Designing a minibinder against a DUF4154 protein

The target is a DUF4154 domain-containing protein from Lebetimonas natsushimae: MVMKKVFLFFIFIFLYANSNFENNIDNEVLLIEAKLYPKILYLVNENEKKDNIKVAILINKNTKKIGKKLKKLINDKKIKVDLINKINLKYDAYIFTTKKINNKDLKLLLINKKVIFTVFPNRIENAMFSIYIGPKIYPYINPKLLNKAEVKFNPILLKVGKIYEK

The starting binder has 74 residues: MSKKKITARQFHMLMVKTPPDSYEEAIEFVKEESARLSEEDGGGPFSDEDIEQQALLYLLLNNLDVYEEVAAKL

Predicted starting complex, target first:
């Protein structure tokens, strides 16, 4: 009886910790991303001529608050932002708030030449763009996925960006 | 560190300023803020290369038209 209570206690702690890790992003990082990601979108060649860019923020149960905050912070006349919990192809760009990305969803977006962002710097391997945070801050760029999807951007972004090389 | 945080120095330089009208204005702003903040926190000021890179980021975030003109020349 006592061992069952201790076991359940550890399960609750583990579940709580996992939920907090997925939801845990610094507000200042979100503020910068909300300002940076629209500028990157304007530099992607496919979007240069558009006056209505559709952006989806992908959320789950644990990241809904992050997604709502990011949607509110992105304030741009040419960009319309929706929250989605399941991938569909109605958007020009996708911002992932989840640390794990379904491989089927990633492949579908790449085949359809969609622009992919993540809010997490350490998940850049599954996105085209993110933010790099070190002693300095850079736009984070993944050329491998950009090449796979044939998504091109104005090379002036490289003057300030950092390349993910793995 | 399980997640990365932006320092107060980095945040102030990037978020709440009047848009610069030129690269020279952006450089002067970053240089002045780097010197001011290094005195407060005891780190050395940014190098010239770091000042230039942060000034470009400041332009990208705050004045895309000027960023496009400047970055095309570099």
């Amino acid at each position: 009886m006592v061992m069952k209570k201790v076991f359940l206690f550890f399960i609750f702690i583990f579940l709580y910790a996992n939920s907090n890790f997925e939801n845990n992003i610094d507000n200042e990082v979100l503020l910068i991303e909300a300002k940076l990601y629209p500028k990157i979108l304007y530099l992607v060649n496919e979007n240069e001529k558009k006056d209505n860019i559709k952006v989806a923020i992908l959320i789950n149960k644990n990241t809904k608050k992050i997604g709502k905050k990011l949607k509110k912070l992105i304030n741009d006349k040419k960009i319309k932002v929706d929250l989605i919990n399941k991938i569909n192809l109605k958007y020009d760009a996708y911002i992932f708030t989840t640390k794990k990305i379904n491989n089927k969803d990633l492949k579908l977006l790449l085949i359809n030449k969609k622009v992919i962002f993540t809010v997490f710097p350490n998940r850049i391997e599954n996105a085209m763009f993110s933010i790099y945070i070190g002693p300095k801050i850079y736009p984070y760029i993944n050329p491998k996925l950009l090449n796979k999807a044939e998504v091109k951007f104005n090379p002036i972004l490289l003057k300030v960006g950092k390349i993910y090389e793995k | 560190m399980s997640k990365k945080k932006i320092t107060a120095r980095q945040f102030h330089m990037l978020m709440v300023k009047t848009p610069p009208d030129s690269y020279e204005e952006a450089i002067e702003f970053v240089k002045e803020e780097s010197a001011r903040l290094s005195e407060e926190d005891g780190g050395g000021p940014f190098s010239d290369e770091d000042i230039e890179q942060q000034a470009l980021l400041y332009l990208l975030l705050n004045n895309l038209d000027v960023y496009e003109e400047v970055a095309a020349k570099l």

The site includes a target helix bearing nonpolar Leu31, Ile32, Leu36 and Leu43 beside Lys35 and Lys39, a strand-and-loop stretch from Ile133 to Pro139, and a helical patch from Ile156 to Val160. The binder meets these mainly with its first, third and fourth helices. All structures and binding effects here are predictions, which experiments might not bear out. Each mutant is built on and compared with the incumbent, the best design so far.

What happens with F11Y/D50K/Q54N? The mutant ranks far lower. In the incumbent, Phe11 lies against target Glu28 and Leu31, while Asp50 and Gln54 meet target Lys136, Asp50 through a salt bridge. A lysine at 50 would face a like charge, a plausible cause, but the mutant cannot be placed reliably on the target, so its contacts are unknown.

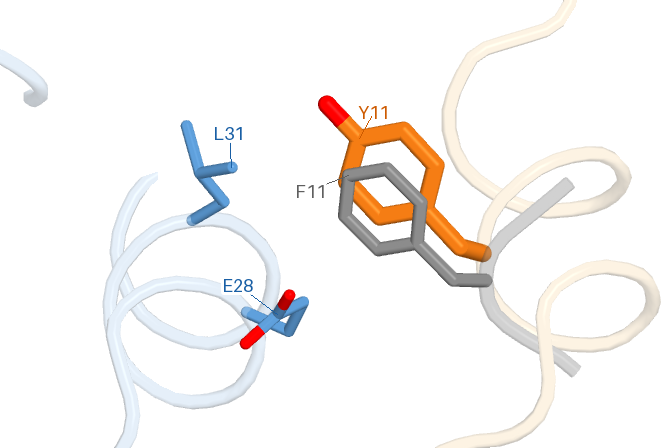
F11Y beside target Glu28 and Leu31, with the old side chain gray, the new one orange and target residues blue. The close-ups each come from a single predicted structure, whose polar contacts are dashed; the discussion ignores those that don't recur across predictions.

How about F11Y/D50E/Y67F? It ranks about level, so the starting design stays. Binder Tyr11 adds target Ile32, and Glu50 keeps the bridge to Lys136. Lacking a hydroxyl, Phe67 loses the hydrogen bond to the backbone of target Ile156, and it trades Val160 for Leu43. Since Tyr11 is tolerated here, suspicion for the previous drop falls on D50K or Q54N.

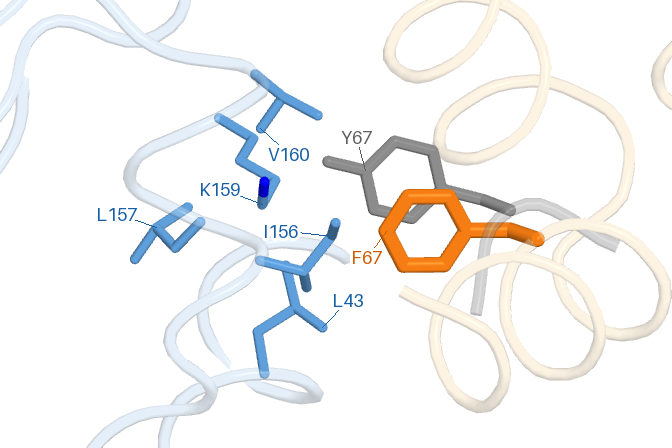
Y67F among target Leu43, Ile156 and Val160.

Does F11L/Q53Y/L61I change the ranking? Not appreciably. In the third helix, Tyr53 gains hydrogen bonds to the target backbone at Ile137 and Val160, and Ile61 keeps leucine's partners. Leu11 swaps target Leu31 for Ile32. Losses elsewhere, including binder Asn62's hydrogen bond to target Lys35, may offset the gains.

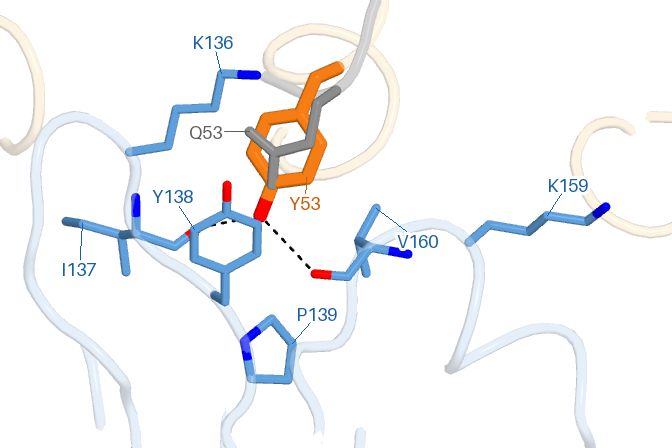
Q53Y with target Ile137, Tyr138 and Val160.

What do you expect from S2L/D50E? The ranking holds about steady. Binder Ser2 has no lasting contact, and leucine there only grazes target Asn122. Glu50 again pairs with target Lys136, suggesting that either acidic side chain will serve.

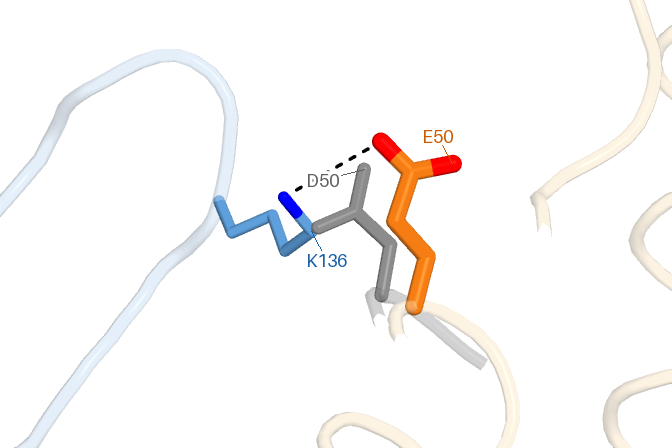
D50E beside target Lys136.

Where does K4P/Q54N/A71L land? It ranks lower. Binder Pro4 adds target Pro121 and Leu71 keeps alanine's partners, but Asn54, a carbon shorter than glutamine, no longer reaches target Lys136. Binder Leu74 also loses its backbone hydrogen bond to Lys159. Q54N has now accompanied two drops, though never alone.

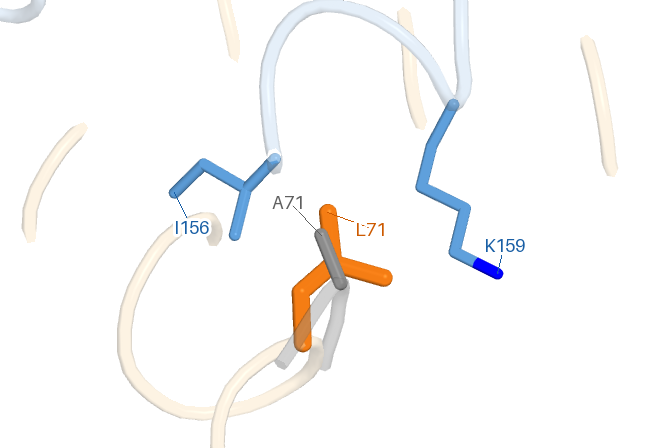
A71L against target Ile156 and Lys159.

And M15G/L56I? This pair is expected to hurt badly. In the first helix, Met15 covers target Leu31, Ile32 and Lys35, whereas glycine just brushes Lys35. Binder Ile56 keeps target Val160 but loses Lys159. Glycine is the likelier culprit, since it removes nonpolar surface and tends to destabilize helices.

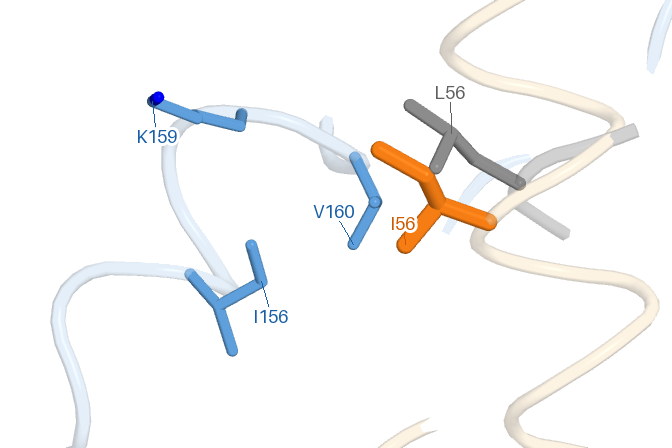
L56I near target Ile156, Lys159 and Val160.

How does F11K/L14W/L64Y fare? It ranks lower. Binder Trp14 adds target Leu36 and Tyr64 adds Leu43, but Lys11 gives up Leu31, and the binder shifts, parting its Leu57 from target Ile137. The bulky tryptophan may crowd the interface, or the new charge may suit the nonpolar patch poorly.

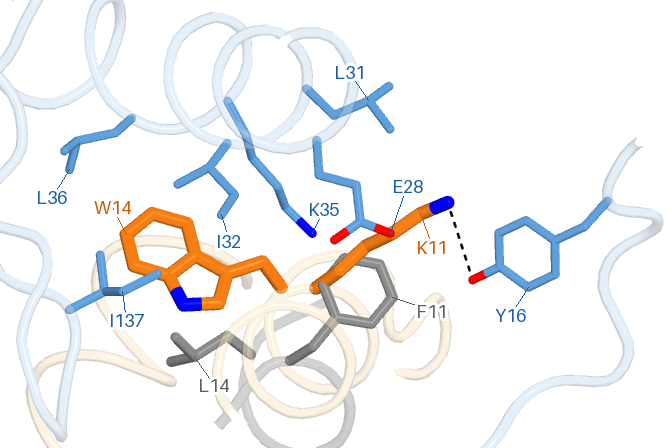
L14W and F11K near target Glu28, Leu31, Ile32 and Leu36, with the old binder laid onto the new pose.

What about M13I/L64F? It ranks higher and becomes the incumbent, so both mutations carry forward. In the fourth helix, Leu64 meets only target Tyr42, while Phe64 spans Lys39, Tyr42 and Leu43. A broad ring suits these nonpolar groups, including lysine's hydrocarbon stem. That probably explains the gain, as binder residue 13 has no lasting contact before or after, though an indirect effect remains possible.

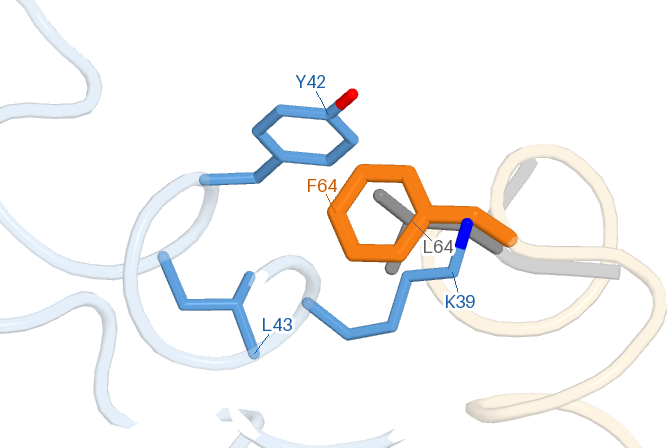
L64F against target Lys39, Tyr42 and Leu43.

What does L60F/L61R do to this incumbent? It is expected to hurt. Binder Phe60 reaches beyond target Lys39 to Leu36, Ile40, Leu157 and Val160, yet binder Phe11 and Met15 both lose Ile32. Arg61 keeps leucine's partners but brings positive charge beside target Lys35. Crowding or repulsion may outweigh the extra packing.

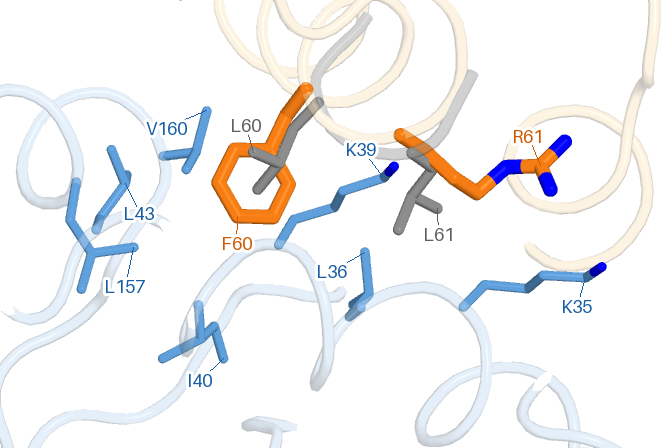
L60F and L61R among target Lys35, Leu36, Lys39 and Ile40.

Where would you place K4H/A71I/L74E? It ranks much lower. Binder His4 leaves target Ile133 for Pro121 and Asn122, Ile71 adds Lys159, and Glu74 replaces a backbone hydrogen bond to Lys159 with a salt bridge. Exposed salt bridges often contribute little, but these contacts do not explain so large a fall.

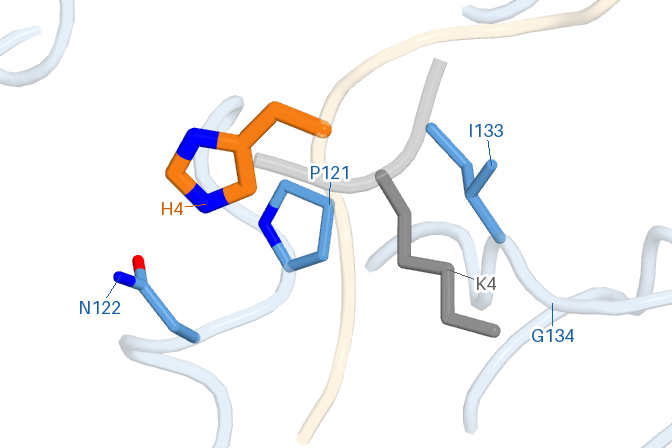
K4H near target Pro121, Asn122 and Ile133.

What follows from K3R/E68L? The ranking is essentially unchanged, and the incumbent stays. Binder residue 3 only skims the target as either lysine or arginine. Glu68 rests on target Ile156, while Leu68 lightly brushes it and Leu43. Both positions appear peripheral.

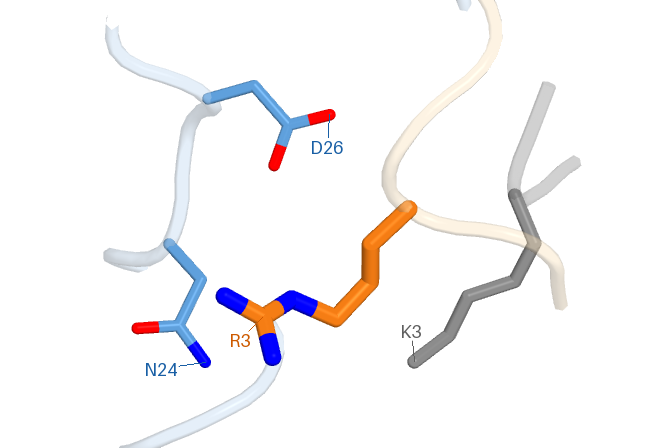
K3R near target Asn24 and Asp26.

Is M15E/L61Y expected to help or hurt? To hurt. Binder Tyr61 retains target Lys35 and Leu36, but Glu15 loses all of methionine's packing, and neighbouring Leu14 lets go of target Ile137. A carboxylate is costly to bury against Leu31 and Ile32. Like the glycine mutant, this suggests that the pose depends on nonpolar bulk at 15.

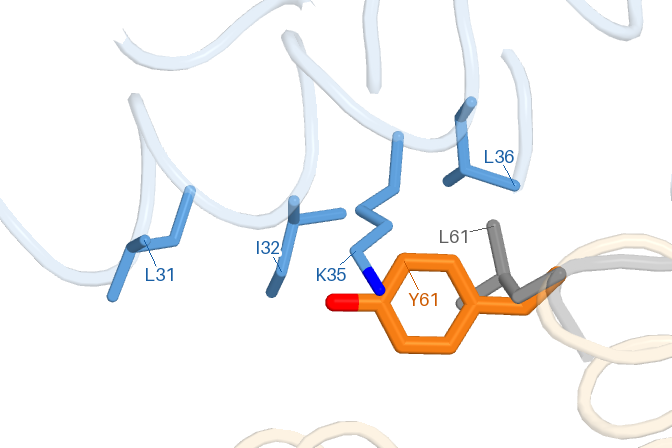
L61Y with target Leu31, Ile32, Lys35 and Leu36.

How does F64Q/L74A compare? It ranks lower. Binder Ala74 preserves the backbone hydrogen bond to target Lys159. Gln64 gains one to the backbone of target Lys39 and still meets Tyr42, but loses Leu43. The polar bond seems a poor exchange for the ring's coverage.

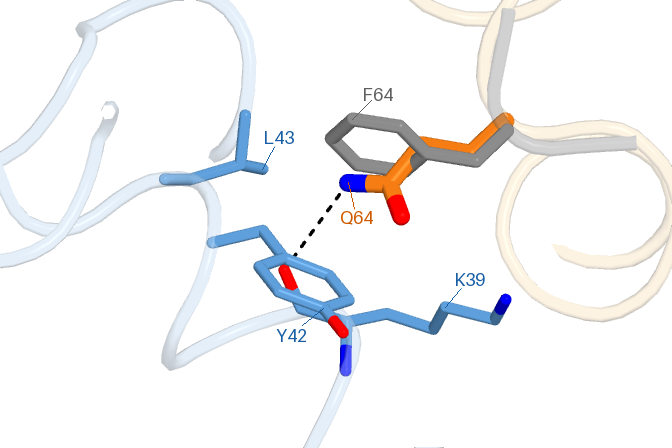
F64Q beside target Lys39, Tyr42 and Leu43.

And if the mutations are F64P/Y67F/A72K? Together they are expected to hurt. Binder Pro64 keeps only target Lys39, losing Tyr42 and Leu43, and may distort its helix. Phe67 forfeits the hydrogen bond to target Ile156, while residue 72 stays at the fringe. Again a drop accompanies loss of the ring at 64.

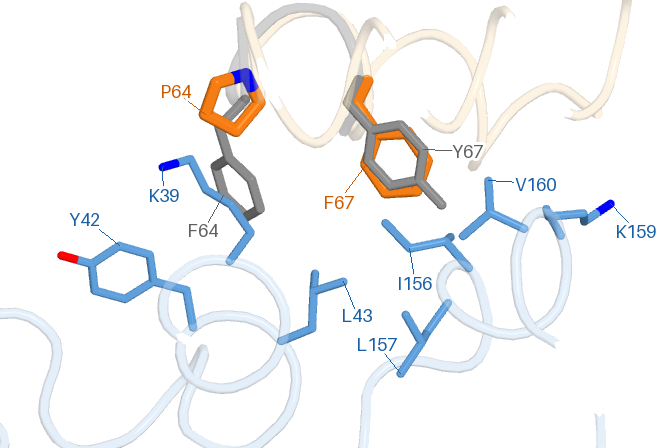
Y67F and F64P with target Lys39, Tyr42, Leu43 and Ile156.

What of L60Y/Y67F? This mutant ranks lower. Binder Tyr60 gains hydrogen bonds to the target backbone at Leu36 and Ile40, but Phe67 loses its bond to Ile156. Nearby, binder Leu56 and Leu57 lose target Val160 and Pro139, respectively. Both aromatic replacements at 60 accompany lost packing elsewhere, hinting at limited room, although neither is tested alone.

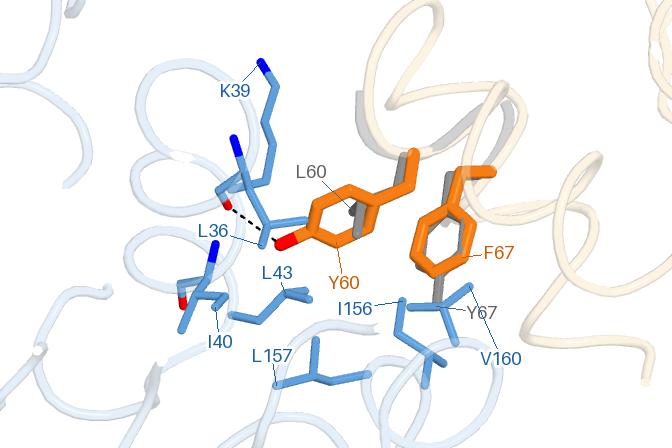
L60Y and Y67F among target Leu36, Ile40, Ile156 and Val160.

What would you predict for Q10E/G44P/Q53R? It is expected to help, and it becomes the incumbent. Binder Gln53 meets target Tyr138 and bonds to the backbone of Val160; Arg53 instead lies on Val160 and bonds to the backbones of Lys159 and Gly161. Arginine's long reach and multiple donors suit backbone carbonyls. Glu10 loses glutamine's hydrogen bonds to target Gly134 and Pro135, but the binder shifts, and its His12 engages Gly134, Lys136 and Ile137. Pro44 makes no lasting contact and may stiffen its loop. No single mutation can be given the credit.

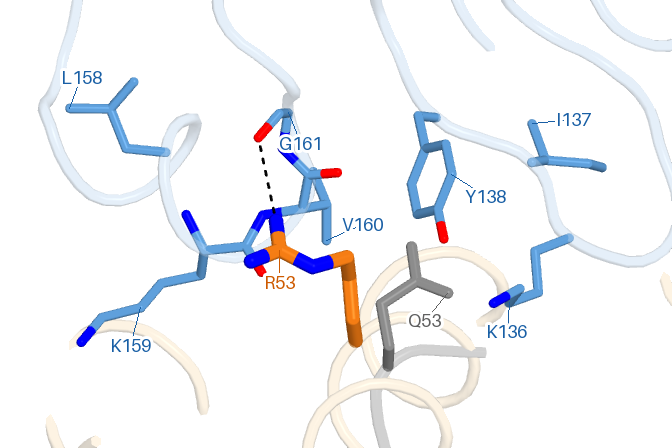
Q53R with target Tyr138, Lys159, Val160 and Gly161.

The best design overall carries Q10E/M13I/G44P/Q53R/L64F and ranks higher than the start: MSKKKITAREFHILMVKTPPDSYEEAIEFVKEESARLSEEDGGPPFSDEDIERQALLYLLLNNFDVYEEVAAKL

In its confidently predicted interface, the first helix uses different residues. Ile13 now covers target Glu28, Leu31 and Ile32 in place of Phe11 and Met15, Val16 meets Lys35, and Arg9 forms a salt bridge with Asp26.

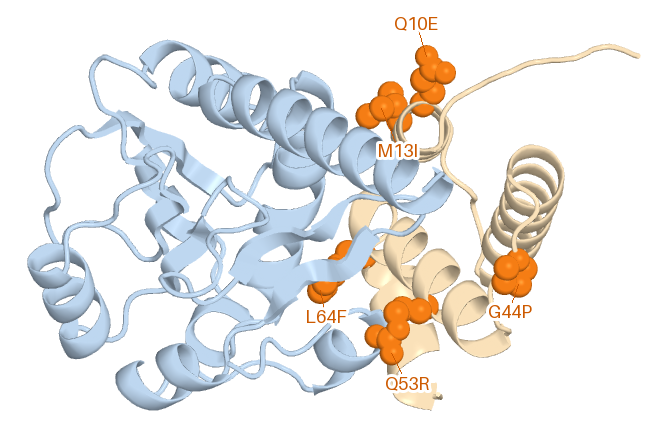
The final complex, with the target pale blue, the binder pale orange and side chains that differ from the start as orange spheres.

So what does this target want? The predictions favor nonpolar cover along its helix from Leu31 to Leu43, supplied by binder Ile13, Val16, Leu60, Leu61 and the ring of Phe64, with Leu57 against target Ile137 and Pro139. They also favor an acid at binder position 50 facing Lys136, and hydrogen bonds to the target backbone from His12, Arg53, Gln54 and Tyr67. With the caution that the mutations come in groups, they disfavor positive charge at 50 or 61, a shorter side chain at 54, aromatic bulk at 60, glutamine or proline at 64, and stripping the nonpolar cover from target Leu31 and Ile32.